# Substitutions in a minibinder against TonB

The target is the energy transducer TonB from Bacteroidales.

Target sequence: MQQYLLTSSGRIIITMILALLATGAQAQFRRVITYQTVVGGNRIVDKEAFTFDSVDEEPHFPGGDGAMMKFINRERRYPAEAFDAGVQGRVLCSFIVNSDGSISNAEVLRGVEDSLNREALRIIGRMPRWVAGKIGESKVPVYCILAIPFRL

Starting binder sequence: MDELDIAFRKVERRMTKLRFRLKDTKKDAPGDTAKIEDIERKLKSLSGAFSLLEYLMDKFMKKTMPESEIMARLQEIKDAHPAVLQ

Here is the predicted structure of the unmutated complex.
Amino acid sequence: MQQYLLTSSGRIIITMILALLATGAQAQFRRVITYQTVVGGNRIVDKEAFTFDSVDEEPHFPGGDGAMMKFINRERRYPAEAFDAGVQGRVLCSFIVNSDGSISNAEVLRGVEDSLNREALRIIGRMPRWVAGKIGESKVPVYCILAIPFRL
Amino acid sequence: MDELDIAFRKVERRMTKLRFRLKDTKKDAPGDTAKIEDIERKLKSLSGAFSLLEYLMDKFMKKTMPESEIMARLQEIKDAHPAVLQ
């Protein structure tokens, strides 16, 4: 009996689990992470997503990395306190790209300072649907990592 | 400059993939020291590339280097890391 107990509400708790997917006469190991989300008020439900590097087709921003960087640059509002203090850096974020391309469970993995961290999450929350990742012909949820740059 | 931002993204993505592979290898095959060392060497090389990209971005933002020189130096980084940046 597999036991997986997580208590964090709305947080991603990353546990690396290898999943075996059989395709024809060949088995393939695929890395998954387990994360928690809250449903129906206070119930915690475990969900799984494949890591970005373990899928056949990686999810991507519509139009590709260039379009994504243009979106980020256009959307970014440099917080006044960080701007005045000359604070710069790259806020490392993670999120789930769901099988329908929607983004969920965005969080900061490695921050710079609070105002930049909040702005990075706001930018991710403004993104359009992504092109979902695939295993074979099947769209699957994928755990993605993205750094949001802040430069003066 | 879009070219620098794209290069950062490509290097960061590859380093992230290698970090996942390193973690798995240390967990699943800790005795495979050749594989672990190979991944660590690649990460060190990409960390160097990332630092050079940071240097070029700083020169671009401060306007202390001509853009043509920035692009030439970026091409040198791309030539050193063709699997990642070509």

All structures and binding changes here are computed, not measured, and reflect how a structure prediction model rates each variant's interface.

## M57Y

Met57, on the binder's second helix, rests against the target's Arg151. With tyrosine there, predicted affinity is essentially unchanged, so the starting design remains the reference, the best design so far. The ring reaches target Arg90 as well as Arg151, but binder Met61 loses target Leu152, and such gains and losses may cancel.

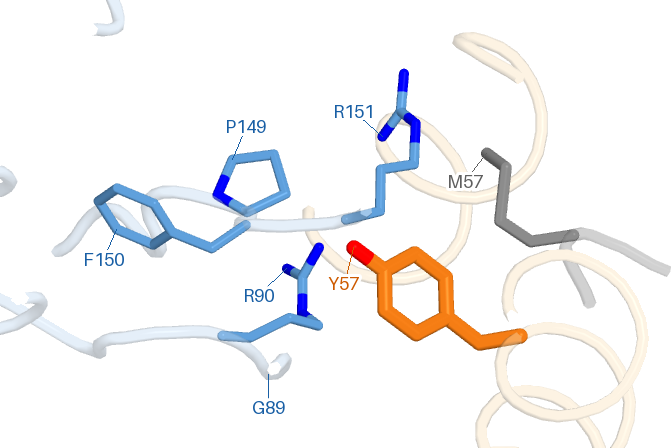
M57Y near target Arg90 and Arg151, with the old side chain gray, the new one orange and target residues blue. Dashes in these pictures mark polar contacts in a single prediction; some don't hold up in repeat predictions, and the text doesn't count them.

## D5E and K17L

On the first helix, binder Asp5 touches target Met69 and pairs with Arg151, while Lys17 lies against target Phe52 and Asp53 and pairs with Glu58. Predicted affinity rises sharply, and this mutant becomes the reference.

In a shifted pose, Glu5 adds target Pro149 and a salt bridge to Arg90. Leu17 gives up the Glu58 pairing but gains target Thr51 and Ile145. Longer reach and better nonpolar packing could both help, though their contributions cannot be separated.

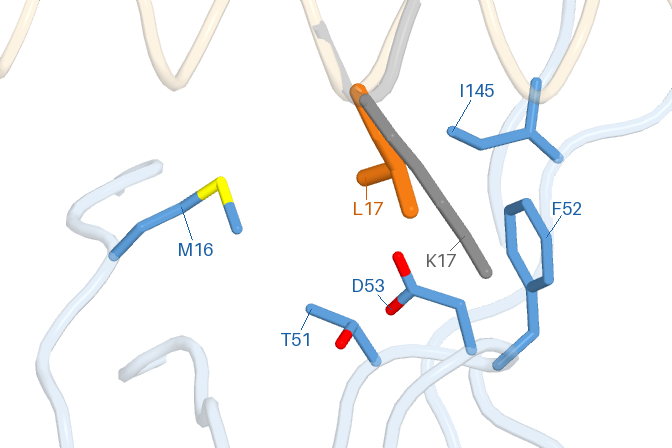
K17L near target Thr51, Phe52, Asp53 and Ile145, with the old binder overlaid on the new pose.

## K10H and L17T

Binder Lys10 only grazes target Asp65, whereas Leu17 sits against Thr51, Phe52, Asp53 and Ile145. The mutant comes out behind in the prediction and is dropped. The pose moves, and Thr17 retains only Asp53, while His10 stays marginal. Lost packing at position 17 is the likelier cause, although neither substitution is tested alone.

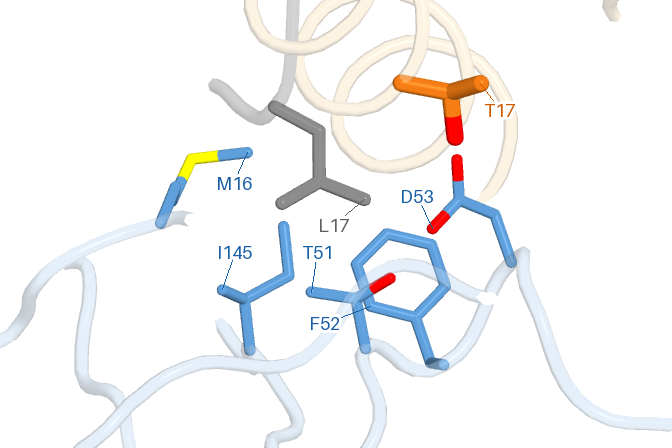
L17T beside target Thr51, Phe52, Asp53 and Ile145.

## I6K

Binder Ile6 leans on target Asp65. Lysine is predicted to weaken binding severely, so isoleucine stays. One might expect a salt bridge to the aspartate, but the model finds no reliable placement for the binder. With no contacts to inspect, a preference for nonpolar bulk here is only a hypothesis.

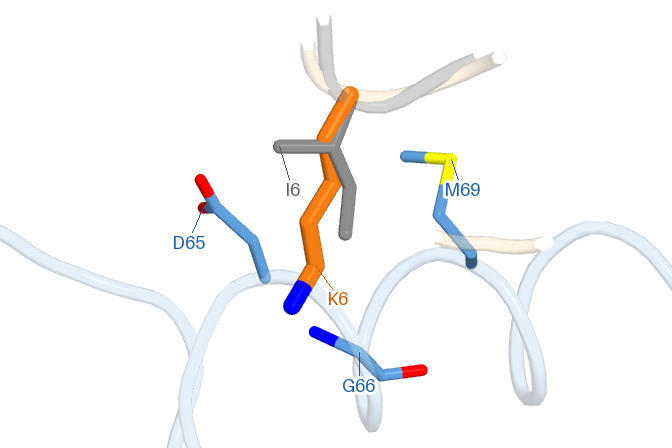
I6K overlaid on the reference pose, near target Asp65, Gly66 and Met69.

## T16F and L17N

Binder Thr16 and Leu17 both touch target Ile145, and Leu17 also covers Thr51, Phe52 and Asp53. Predicted affinity falls steeply, leaving the reference in place. The modelled complex is too uncertain to interpret. Phenylalanine may crowd the site, polar asparagine may be a poor substitute for leucine, or both.

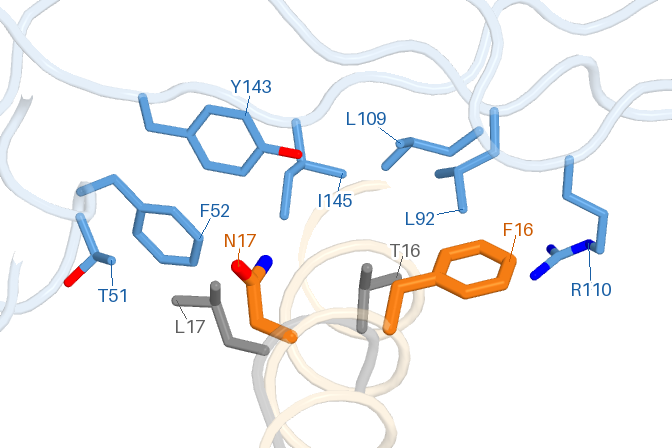
T16F and L17N overlaid on the reference pose, near target Phe52, Leu92, Leu109 and Ile145.

## E5F

Binder Glu5 contacts target Met69 and Pro149 and forms salt bridges with Arg90 and Arg151. The phenylalanine mutant comes out ahead in the prediction and takes over as the reference. Yet Phe5 has no consistent partner on the target. Binder Phe20 gains target Leu109 while other interactions disappear, so the contacts do not readily explain the improvement.

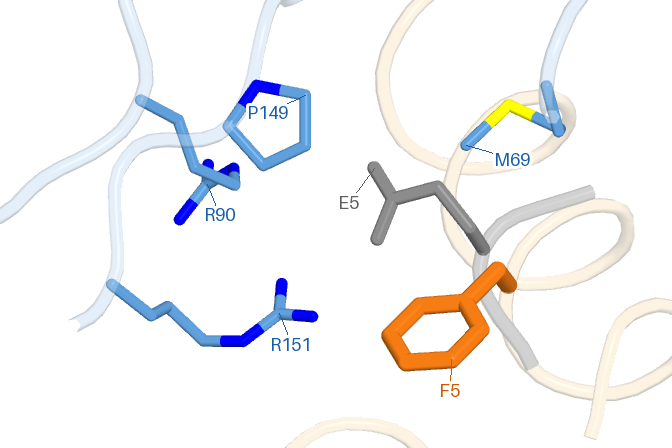
E5F with target Met69, Arg90, Pro149 and Arg151.

## I6F

Phenylalanine replaces binder Ile6, which still lies against target Asp65. Predicted affinity holds about level, and the substitution is not adopted. Phe6 keeps the same contact. Set beside the lysine result, this suggests that nonpolar character matters more here than exact shape.

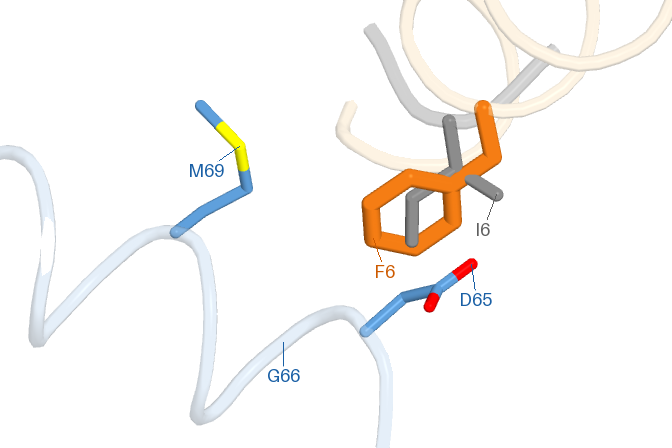
I6F beside target Asp65, Gly66 and Met69.

## F8Y

Binder Phe8 lies against target Arg90, and tyrosine adds just a hydroxyl to its ring. This mutant comes out far behind in the prediction, so Phe8 is retained. No dependable pose emerges. The hydroxyl may lack room, or may be buried without a hydrogen-bond partner.

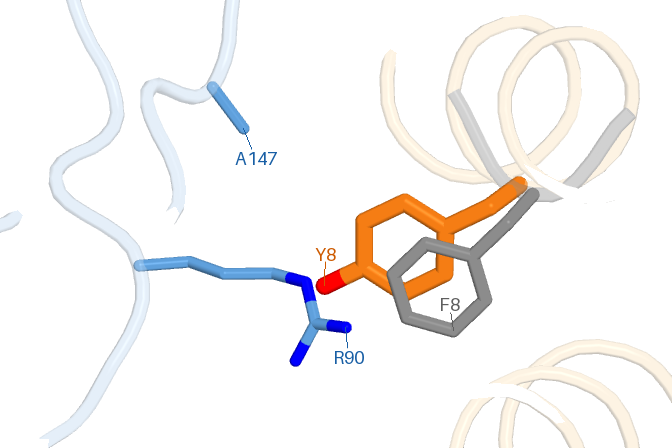
F8Y near target Arg90 and Ala147.

## L17F

In the current reference, binder Leu17 touches target Thr51, Phe52 and Asp53. With phenylalanine, predicted affinity falls a long way, and leucine is kept. The model cannot settle on a bound arrangement. Since both residues are hydrophobic, the size or rigidity of the ring is the probable difficulty.

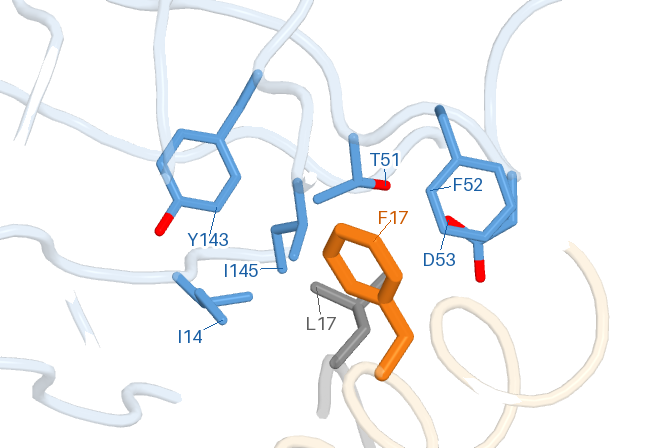
L17F among target Thr51, Phe52, Asp53, Tyr143 and Ile145.

## R13Y

Binder Arg13 lies across target Phe52 and Ile145 and forms a salt bridge with Glu58. Tyrosine is predicted to weaken binding, and the reference stands.

Tyr13 loses the salt bridge but adds target Thr51, Tyr143 and Cys144, with hydrogen bonds to the backbone of Phe52 and Tyr143. The binder also shifts, taking its Arg9 off target Met68 and Leu146 and bringing its Arg14 near the like-charged target Arg31. The rearrangement may cost more than the local contacts repay.

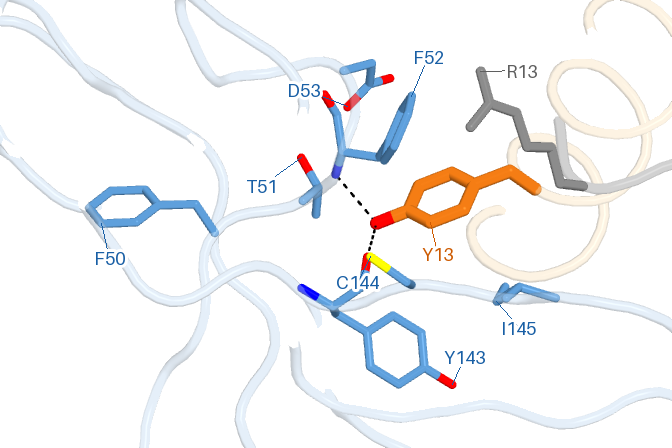
R13Y with target Thr51, Phe52, Tyr143, Cys144 and Ile145.

## R13L and K23H

Binder Arg13 engages target Phe52, Ile145 and Glu58, while Lys23 makes no lasting contact. The prediction is roughly a tie, and neither substitution is carried forward.

His23 likewise finds no regular partner. In a shifted pose, Leu13 loses Glu58 but spreads over target Thr51, Phe52, Asp53, Tyr143 and Ile145. Packing can apparently compensate for the salt bridge, so its loss alone is unlikely to explain the tyrosine result.

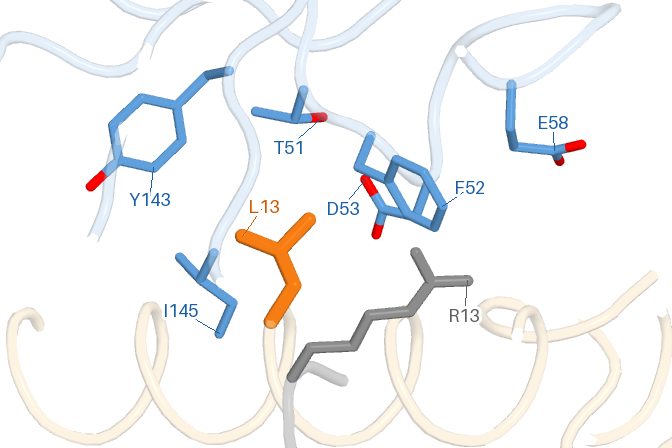
R13L near target Phe52, Glu58, Tyr143 and Ile145.

## D2A

Asp2, near the binder's amino terminus, only brushes target Gly66. Predicted affinity falls with alanine, so aspartate stays. Ala2 has an equally faint contact with target Met69, which explains little. Acidic residues often stabilize the start of a helix, and that effect might be lost.

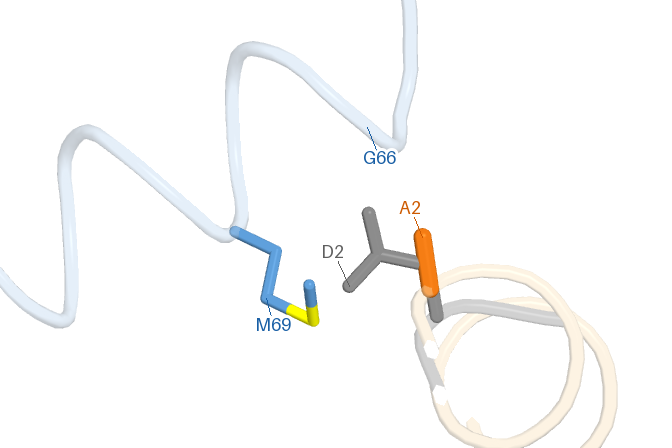
D2A beside target Gly66 and Met69.

## R9N

Binder Arg9 forms a salt bridge with target Asp65 and touches Met68 and Leu146. Asparagine is predicted to strengthen binding greatly, making this mutant the new reference.

Asn9 keeps Leu146 and hydrogen-bonds to the backbone of target Ala147. Nearby, binder Asp2 gains a hydrogen bond to target Asn73, Phe5 meets target Arg90, and Ile6 reaches target Met69. A short amide suits the polar backbone of a strand, and it plausibly lets this end of the helix sit more snugly.

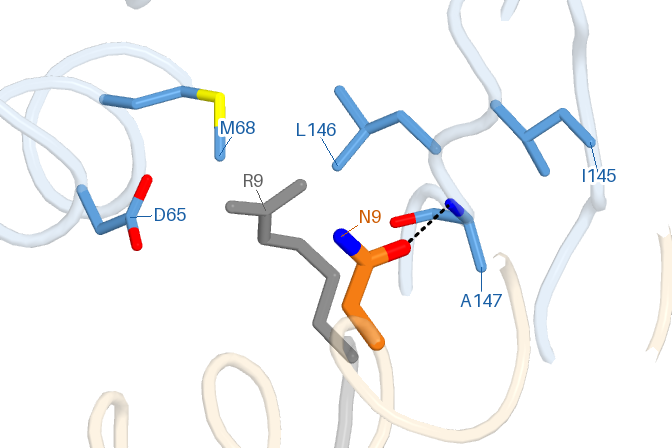
R9N with target Asp65, Met68, Leu146 and Ala147.

## R14H

In this reference, binder Arg14 rests on target Asp53 and forms a salt bridge with it. Histidine comes out far behind in the prediction and is discarded. His14 touches target Phe52 instead, and the more distant binder residues Phe5 and Met57 both lose target Arg90. Shorter and mostly uncharged, histidine probably cannot maintain a pairing that helps orient the binder.

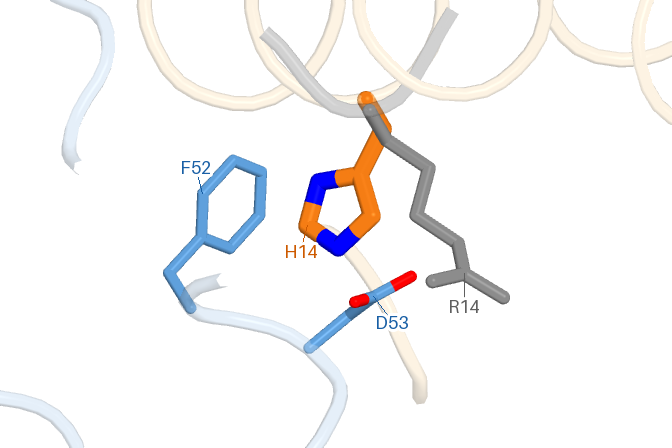
R14H beside target Phe52 and Asp53.

## R14M and F20R

Binder Arg14 pairs with target Asp53, and Phe20 sits against target Leu109. Replacing both is predicted to weaken binding, so the reference is unchanged. Met14 moves to target Phe52 and Arg20 to target Ile33. The same distant contacts vanish as with R14H, which points toward the missing Arg14, although the effect of F20R is not isolated.

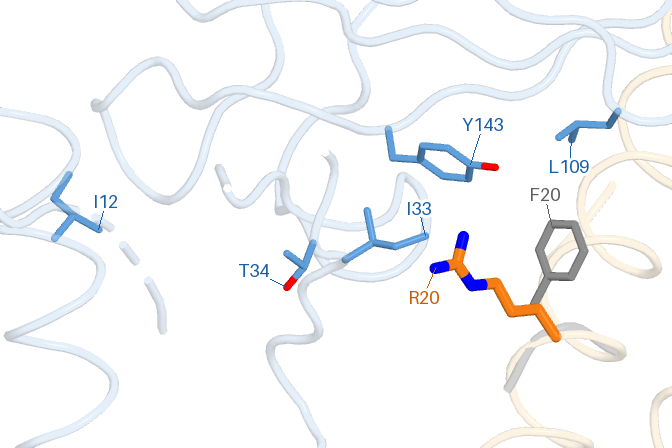
F20R near target Ile33, Leu109 and Tyr143.

## I6N

Binder Ile6 now touches both Asp65 and Met69 on the target. With asparagine, predicted affinity falls sharply, and isoleucine remains. Asn6 keeps only Asp65, while binder Asn9 leaves target Leu146 and gains a hydrogen bond to Arg90. A polar amide is likely a poor partner for methionine, consistent with the nonpolar preference suggested by lysine and phenylalanine.

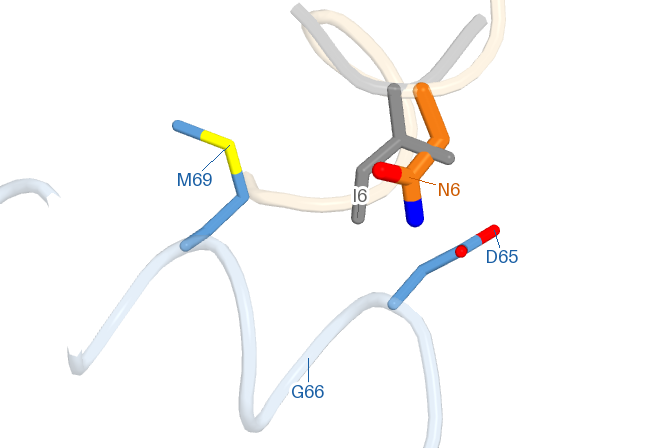
I6N with target Asp65, Gly66 and Met69.

## The design with D5F, R9N and K17L

The best design overall is the R9N mutant, which also carries Leu17 and Phe5, the latter reached by way of glutamate. It comes out far ahead of the starting design in the prediction, and its interface is modelled with confidence.

Final binder sequence: MDELFIAFNKVERRMTLLRFRLKDTKKDAPGDTAKIEDIERKLKSLSGAFSLLEYLMDKFMKKTMPESEIMARLQEIKDAHPAVLQ

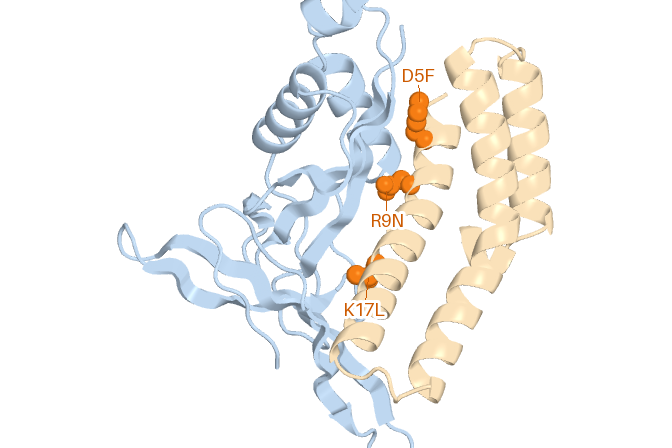
The final complex, with the target pale blue, the binder pale orange and the side chains of D5F, R9N and K17L as orange spheres.

## What TonB wants from a binder

The predictions favor an interface carried by the binder's first helix, with Met57, Phe60 and Met61 of the second helix lying around target Arg90 and Arg151. They favor phenylalanine at binder positions 5 and 8 against target Arg90, and a nonpolar residue at 6 beside target Asp65 and Met69. Position 9 does better with a short asparagine that reaches the target backbone than with arginine. At 17, a medium-sized aliphatic leucine against target Thr51 and Phe52 fares best.

Charge appears useful at particular sites. The predictions favor keeping binder Asp2, and Arg14 opposite target Asp53, whereas the salt bridges at positions 5 and 9 are dispensable. Arginine suits position 13, though leucine seems tolerated alongside K23H.

The substitutions to avoid are lysine or asparagine at 6, tyrosine at 8 or 13, histidine at 14, phenylalanine at 17 and alanine at 2. Small polar residues at 17 also look unfavorable, although that evidence comes only from double mutants.